The starting design is a nanobody set against a phosphopantetheine-binding protein from an unclassified Streptomyces. All structures and binding effects described here are calculated, not measured.

Target sequence: MVSSGNTVGGPTTEEMLRIIWQDVLEVPRVEYSDNFFDLGGHSVLLHTVREEMRTRMGADVPLTDLFTYPTIDAVAAHLRDQRGVSDGPVR

Starting nanobody: QVQLQESGGGLVEAGGSLRLSCLGSGLTSSLYLVGWFRQAPGKEREFVASIDLSDGSTNYADSVKGRFTISRDNAKNTVYLQMSSLKPEDTAVYYCAGTSRRKPAVWGQGTQVTVSS

The predicted pose of the binder on its target:
Amino acid sequence: MVSSGNTVGGPTTEEMLRIIWQDVLEVPRVEYSDNFFDLGGHSVLLHTVREEMRTRMGADVPLTDLFTYPTIDAVAAHLRDQRGVSDGPVR
Amino acid sequence: QVQLQESGGGLVEAGGSLRLSCLGSGLTSSLYLVGWFRQAPGKEREFVASIDLSDGSTNYADSVKGRFTISRDNAKNTVYLQMSSLKPEDTAVYYCAGTSRRKPAVWGQGTQVTVSS
């Protein structure tokens, strides 16, 4: 098993996204820089990805964000920014 | 610095047709996928159709298959959504979006389509 920074506790955001993408795309391995649409994904499958993220990660993102950010790295970075912005003061 | 602008929306009777346009400006050569989405009042924005600008392949939501056609005119930097056999449930604001391999997608501001019964 390759460590991604934490060796105790649950998987990282990127690891969870990889599991979800591998399940949804039905491919054996997804790299964090792979583009969802290059791997055989299409916009209809993003509905399934969104539901899996909600169910398995507790992440509530609009479908449009998943279209906007097509790599695991980009989604993970967006989730970190979005949670900060979503939880910050209303301005 | 890609910008997208939708046009072609309006009021149309059920059974009618409209063609929406998504005009690109700026560094549009960086886009490889363009999609149309729509948002009805009180609903989340949903996928309608997409076109891959490299090979021309298309995808459609089930609710529009056989009625809508996405196409492109590279010389005009424009992607079209031809909507036919329109129904009142197609009433929505329609948005186009373009994505590149290296940058977040760009969204237009939307064009209203209203289908009267």

Residues are numbered sequentially along each chain, not by an antibody scheme. The nanobody uses both its CDR loops and its framework. Its Leu33, Phe37, Ala97 and Ala105 gather around the target's Phe67, while its Glu44 and Arg101 form salt bridges with the target's Arg50 and Asp38. Both chains have a Phe37, and from here on that name means the target's unless stated otherwise. Every swap is in the nanobody, and each variant is compared with the parent sequence, the best design so far.

The first variant is Tyr32Lys + Thr99Asp + Ala105Glu. Tyr32 in CDR1 grazes the target's Asn35 and Phe37. In CDR3, Thr99 brushes target Phe67 and Pro70, while Ala105 rests on Phe67 and Thr68 and shares a backbone hydrogen bond with the latter. Computed binding goes down, and the complex cannot be placed reliably. Burying charges against a largely nonpolar surface may be costly, though no single swap can be blamed.

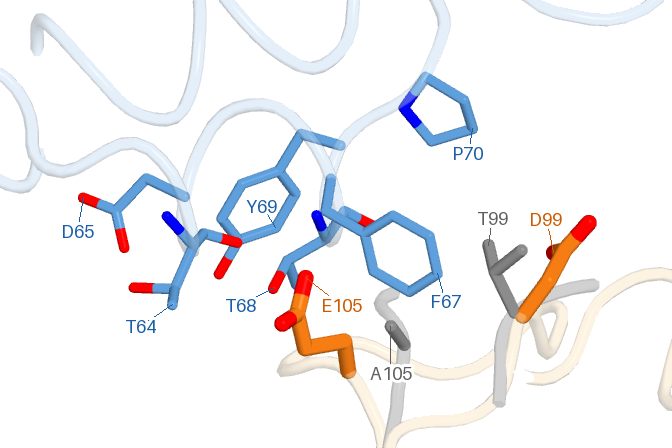
Ala105Glu and Thr99Asp laid onto the parent's pose near Phe67, Thr68 and Pro70, with old side chains gray, new ones orange and target residues blue. Throughout, dashed lines are the polar contacts of just the one model drawn; a bond that most other predictions lack is treated as absent in the text.

Leu33Trp enlarges a CDR1 residue that lies against the target's Phe37 and Phe67. The variant is expected to be a weaker binder. Its pose is uncertain, but tryptophan's broad double ring may be the wrong shape for this spot.

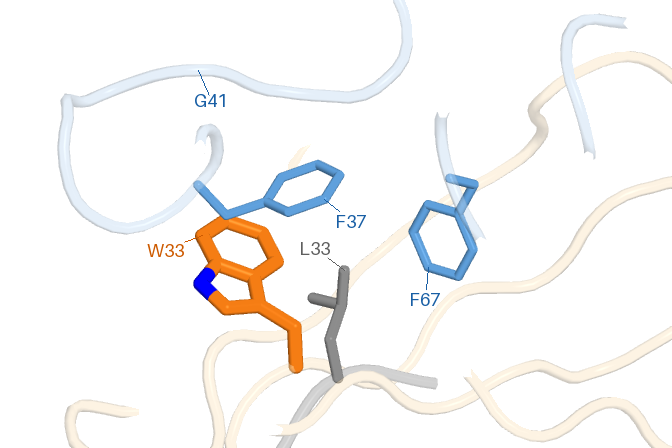
Leu33Trp with target Phe37, Gly41 and Phe67.

Ala97Phe puts a ring where a CDR3 methyl group meets the target's Phe67. Computed binding falls. No dependable pose emerges, and a plausible reading is that the alanine already fills the available space.

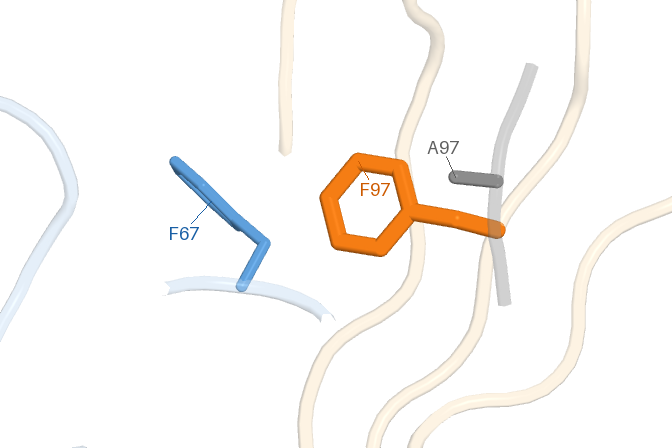
Ala97Phe beside target Phe67.

Next comes Leu33Arg + Asp52Arg + Thr99Leu. Leu33 touches the target's Phe37 and Phe67, Asp52 in CDR2 has no lasting partner, and Thr99 skims target Phe67 and Pro70. This is expected to be a weaker binder, with no settled arrangement to inspect. A charge between two aromatic rings is one suspect, but the three effects cannot be separated.

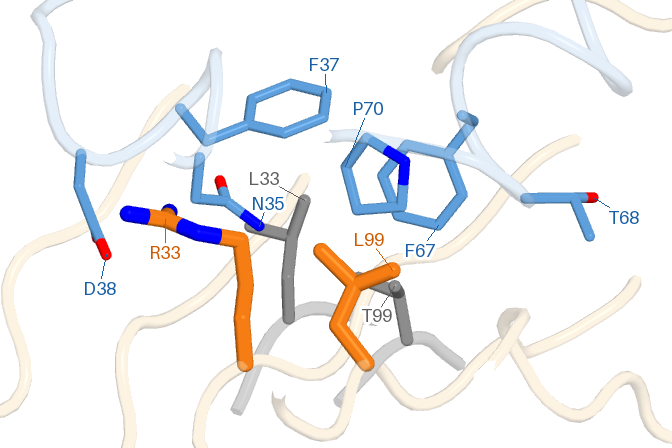
Thr99Leu and Leu33Arg near target Phe37, Asp38, Phe67 and Pro70.

Pro104Tyr alters the CDR3 residue leaning on the target's Tyr69. Computed binding holds about level, so the parent sequence stays. The tyrosine meets the same Tyr69, suggesting that a larger ring finds little extra to grip.

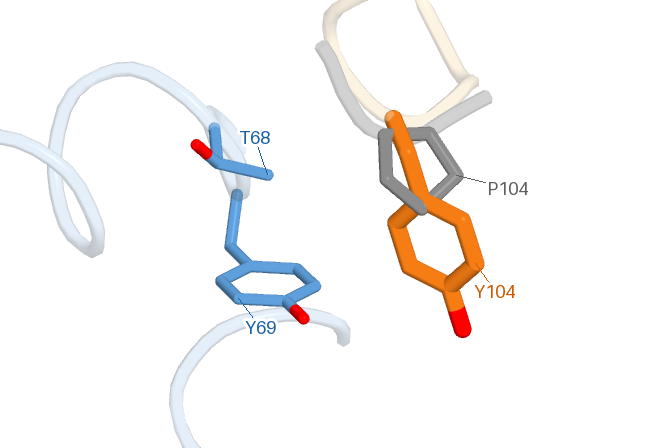
Pro104Tyr with target Thr68 and Tyr69.

Leu33Arg + Asn59Lys introduces two positive charges, one at the contact with target Phe37 and Phe67, the other where CDR2 meets target His42. Computed binding drops, and the pose is unresolved. Both losing variants with Arg33 hint that a charge is unwelcome there, although neither tests it alone.

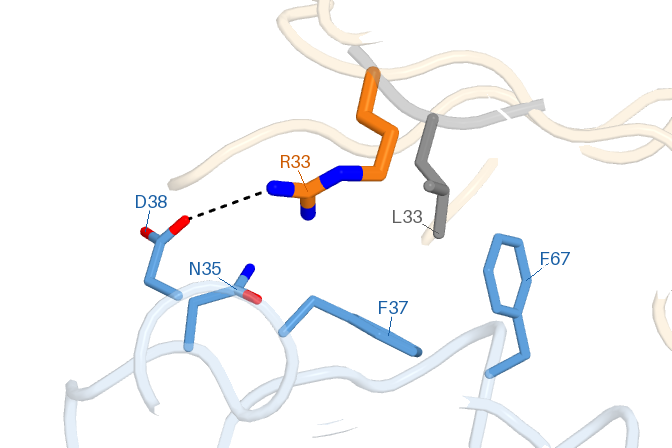
Leu33Arg among target Asn35, Phe37, Asp38 and Phe67.

Asn59Leu gives that neighbor of the target's His42 a nonpolar side chain of similar size. The variant is expected to bind about as well as the parent sequence and is not kept. Its placement is too uncertain to show what the leucine does.

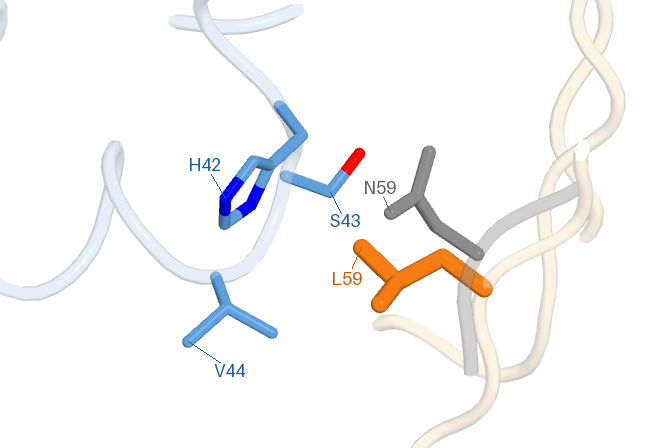
Asn59Leu near target His42, Ser43 and Val44.

Ala105Ile adds a branched side chain at the residue that sits on the target's Phe67 and hydrogen-bonds to the backbone of Thr68. Computed binding goes down, leaving no trustworthy pose. Backbone pairing brings two chains very close, so there may be little room for more than a methyl group.

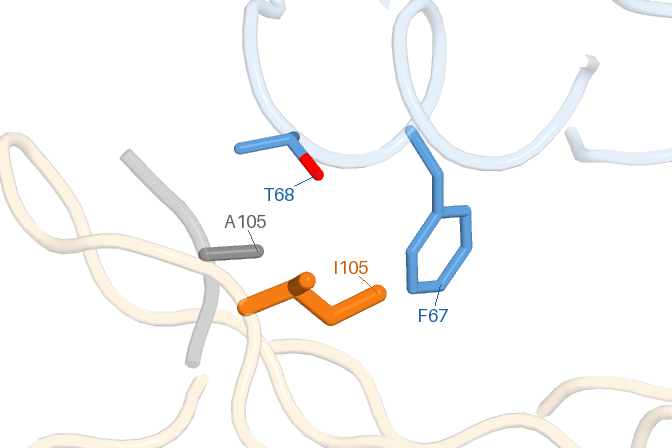
Ala105Ile with target Phe67 and Thr68.

Ala105Tyr tries an aromatic ring at the same contact with target Phe67 and Thr68. A weaker binder is expected, again without a clear pose. Glutamate, isoleucine and tyrosine differ in chemistry but all exceed alanine in size, which points to crowding.

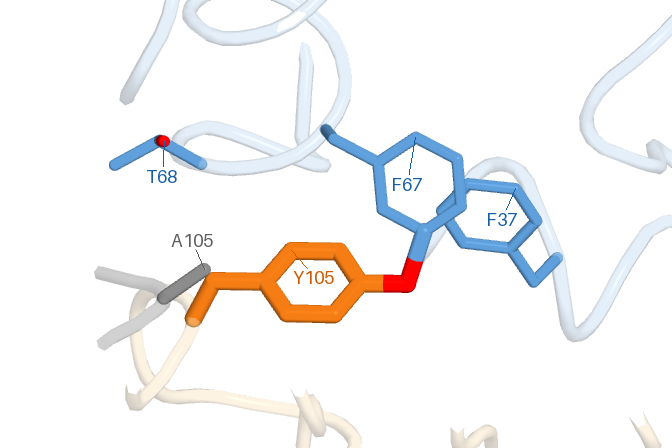
Ala105Tyr near target Phe37, Phe67 and Thr68.

Thr99Phe enlarges the residue that lightly touches the target's Phe67 and Pro70. Computed binding declines. The model cannot settle on a complex, and the rigid ring may simply be too large for the gap.

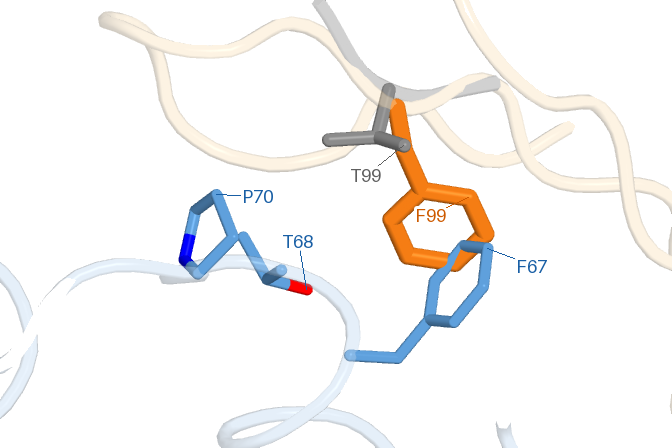
Thr99Phe laid onto the parent's pose beside target Phe67, Thr68 and Pro70.

Arg101Trp replaces the CDR3 arginine that pairs with the target's Asp38. The variant is expected to be a weaker binder, and its position on the target is unclear. A bulky, mostly nonpolar ring is probably a poor substitute for a polar partner at this acidic site.

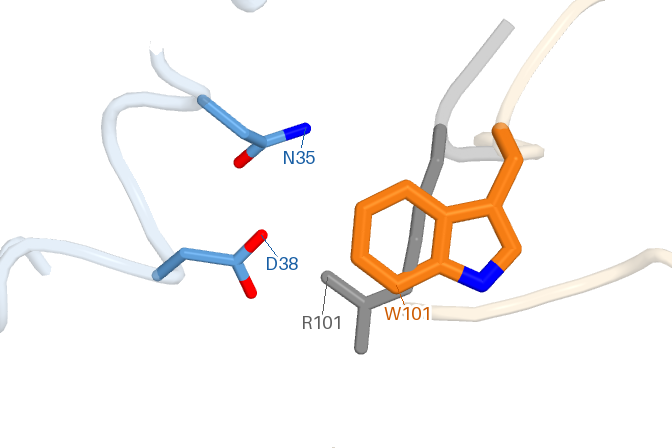
Arg101Trp laid onto the parent's pose near target Asn35 and Asp38.

Leu33Tyr returns to the leucine lying against target Phe37 and Phe67. Computed binding goes up sharply, and this variant becomes the parent sequence. The tyrosine keeps both contacts, reaches the target's His42 and hydrogen-bonds to the backbone of its Ser43. Elsewhere, nanobody Asn59 gains contact with target Val44, Thr99 with Pro70, and the Ser100 backbone bonds to Asn35. Since tryptophan loses here, bulk alone is an unlikely explanation. Tyrosine seems to combine a ring that fits with a hydroxyl that anchors it.

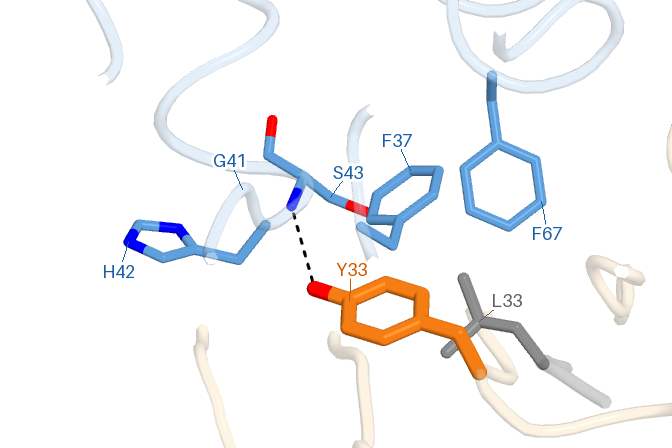
Leu33Tyr with target Phe37, His42, Ser43 and Phe67.

Tyr32Phe removes the hydroxyl from the neighboring residue, which in this parent hydrogen-bonds to the target's Asn35 and lies against Phe37 and Asp38. The result is expected to be a stronger binder, and the swap is carried forward. Phe32 touches the same target residues without the hydrogen bond, and nanobody Arg102 loses a bond to the backbone of target Ser33. The contacts do not explain the gain, though the ring appears to matter more than the hydroxyl.

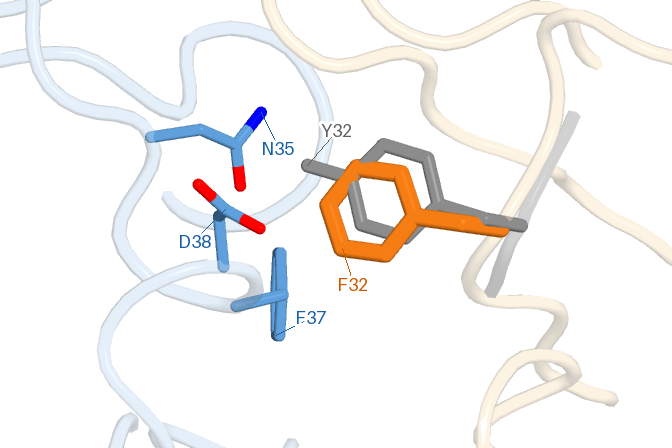
Tyr32Phe beside target Asn35, Phe37 and Asp38.

Ala97Tyr revisits the small residue facing the target's Phe67. Computed binding goes down steeply, and no reliable pose remains. Both rings tried here lose, strengthening the inference that space is tight.

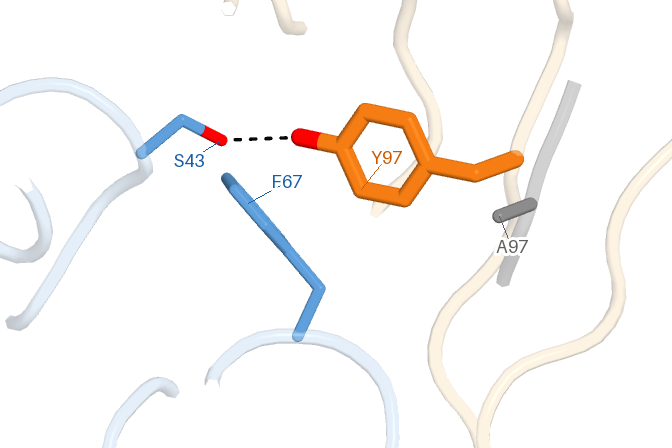
Ala97Tyr with target Ser43 and Phe67.

Thr99Asn changes a threonine whose steady contact is now with the target's Phe37. Computed binding is essentially unchanged, and the parent sequence stands. Asn99 retains that contact, adds target Phe67 and Pro70, and hydrogen-bonds to Asn35 and the backbone of Phe67. The new bonds may only repay the cost of pulling an amide out of water.

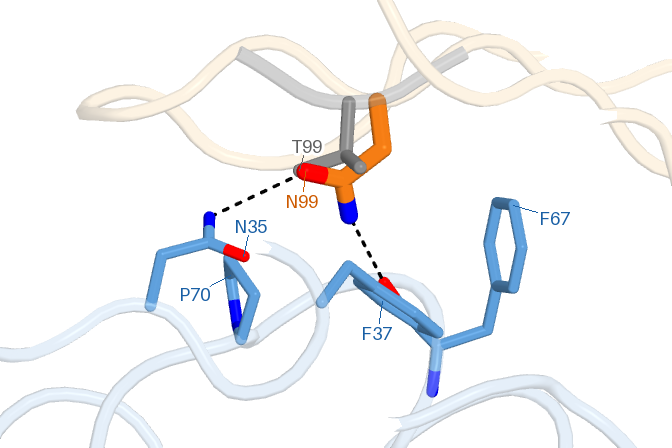
Thr99Asn among target Asn35, Phe37, Phe67 and Pro70.

Thr99Ile offers a nonpolar replacement for the same threonine beside target Phe37. Computed binding rises, giving a new parent sequence. Ile99 nestles against the target's Phe37, Phe67 and Pro70, although nanobody Phe47 loses touch with target Val44. Isoleucine keeps threonine's branched shape and probably fills this greasy hollow without phenylalanine's bulk or asparagine's polarity. The earlier leucine came with two other swaps, so it is no clean comparison.

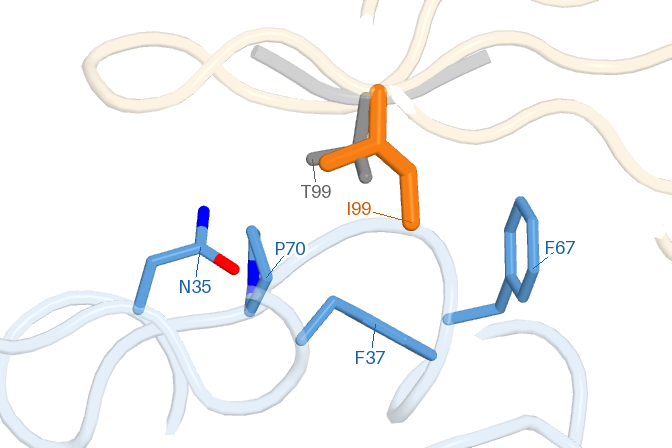
Thr99Ile among target Asn35, Phe37, Phe67 and Pro70.

Tyr33Gln + Asn59Phe + Ile99Tyr changes three interface residues together. Tyr33 contacts the target's Phe37, His42 and Phe67 and bonds to Ser43, Asn59 meets His42 and Val44, and Ile99 sits among Phe37, Phe67 and Pro70. The variant is expected to be a much weaker binder, with no credible pose. Losing the ring at 33 and crowding position 99 would both fit earlier results, but their shares are unknown.

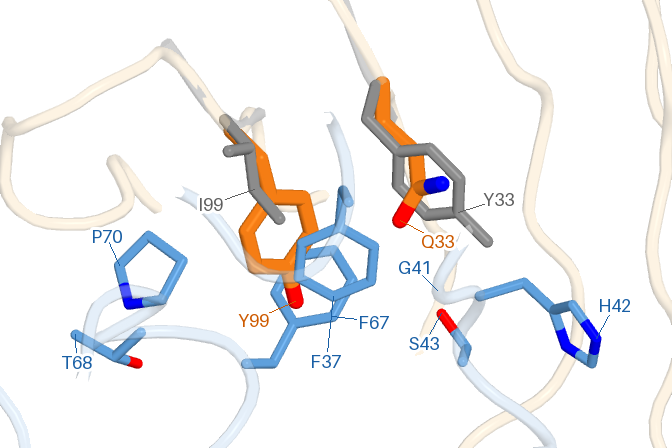
Tyr33Gln and Ile99Tyr laid onto the parent's pose near target Phe37, His42, Ser43, Phe67 and Pro70.

Asp52Arg + Lys103Gly involves two peripheral residues: Asp52 has no consistent target contact, and Lys103 in CDR3 just brushes the target's Pro70. Computed binding goes up, and both swaps join the parent sequence. Arg52 hydrogen-bonds to the backbone of target Phe37 and Gly41, while Gly103 still only grazes Pro70. Nanobody Pro104 gains contact with target Thr68, and Arg101 loses its close packing with Asp38 but keeps the salt bridge. Arginine's reach toward backbone carbonyls is a plausible benefit, though the glycine may also contribute. Asp52Arg appeared in a losing variant too, with different companions and a different parent.

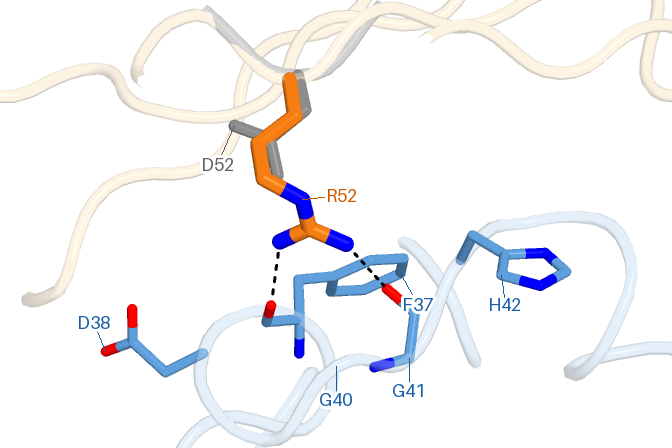
Asp52Arg near target Phe37, Asp38, Gly40 and Gly41.

In Asp55Ser + Asn59Val + Arg101Asn, the CDR2 residue Asp55 has no stable partner, Asn59 touches the target's His42 and Val44, and Arg101 holds the salt bridge to Asp38. This variant is expected to be a stronger binder, and all three swaps are kept. Ser55 remains unengaged, Val59 retains the asparagine's neighbors, and Asn101 hydrogen-bonds to target Asn35 and Asp38. Nanobody Ser50 gains a bond to target Ser43, while Pro104 gives up Thr68. No swap can take sole credit, but the salt bridge looks replaceable when a compact polar residue takes over.

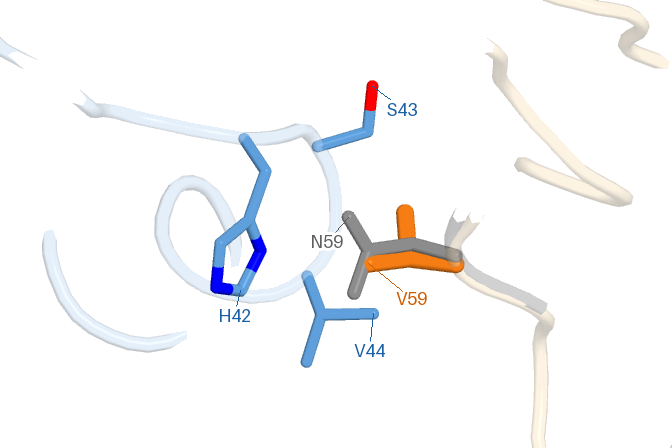
Asn59Val beside target His42, Ser43 and Val44.

That last variant is the best overall. It carries Tyr32Phe + Leu33Tyr + Asp52Arg + Asp55Ser + Asn59Val + Thr99Ile + Arg101Asn + Lys103Gly, has a confidently modelled interface and is expected to be a much stronger binder than the starting design.

Final nanobody: QVQLQESGGGLVEAGGSLRLSCLGSGLTSSLFYVGWFRQAPGKEREFVASIRLSSGSTVYADSVKGRFTISRDNAKNTVYLQMSSLKPEDTAVYYCAGISNRGPAVWGQGTQVTVSS

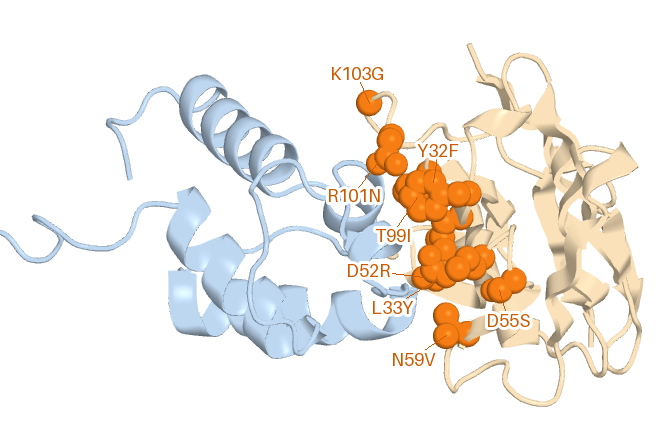
The final complex, with the target pale blue, the nanobody pale orange and side chains that differ from the start as orange spheres.

For this target, the predictions favor a close fit around its Phe37 and Phe67. In the nanobody, that means tyrosine at 33 to touch both rings and bond to target Ser43, phenylalanine at 32, and a compact nonpolar isoleucine at 99. Alanine is preferred at 97 and at 105, where the backbone pairs with target Thr68. The framework's own Phe37, Glu44, Arg45, Phe47 and Trp107 support this core against the target's helices, though none was varied.

Around the rim, the predictions favor hydrogen-bonding side chains: Arg52 toward the target's backbone, and Asn101 toward its Asn35 and Asp38. These, like Val59, are supported only as parts of combinations. The changes to avoid are extra bulk at 97 or 105, aromatic rings at 99, tryptophan at 33 or 101 and, less certainly, new charges in the nonpolar core.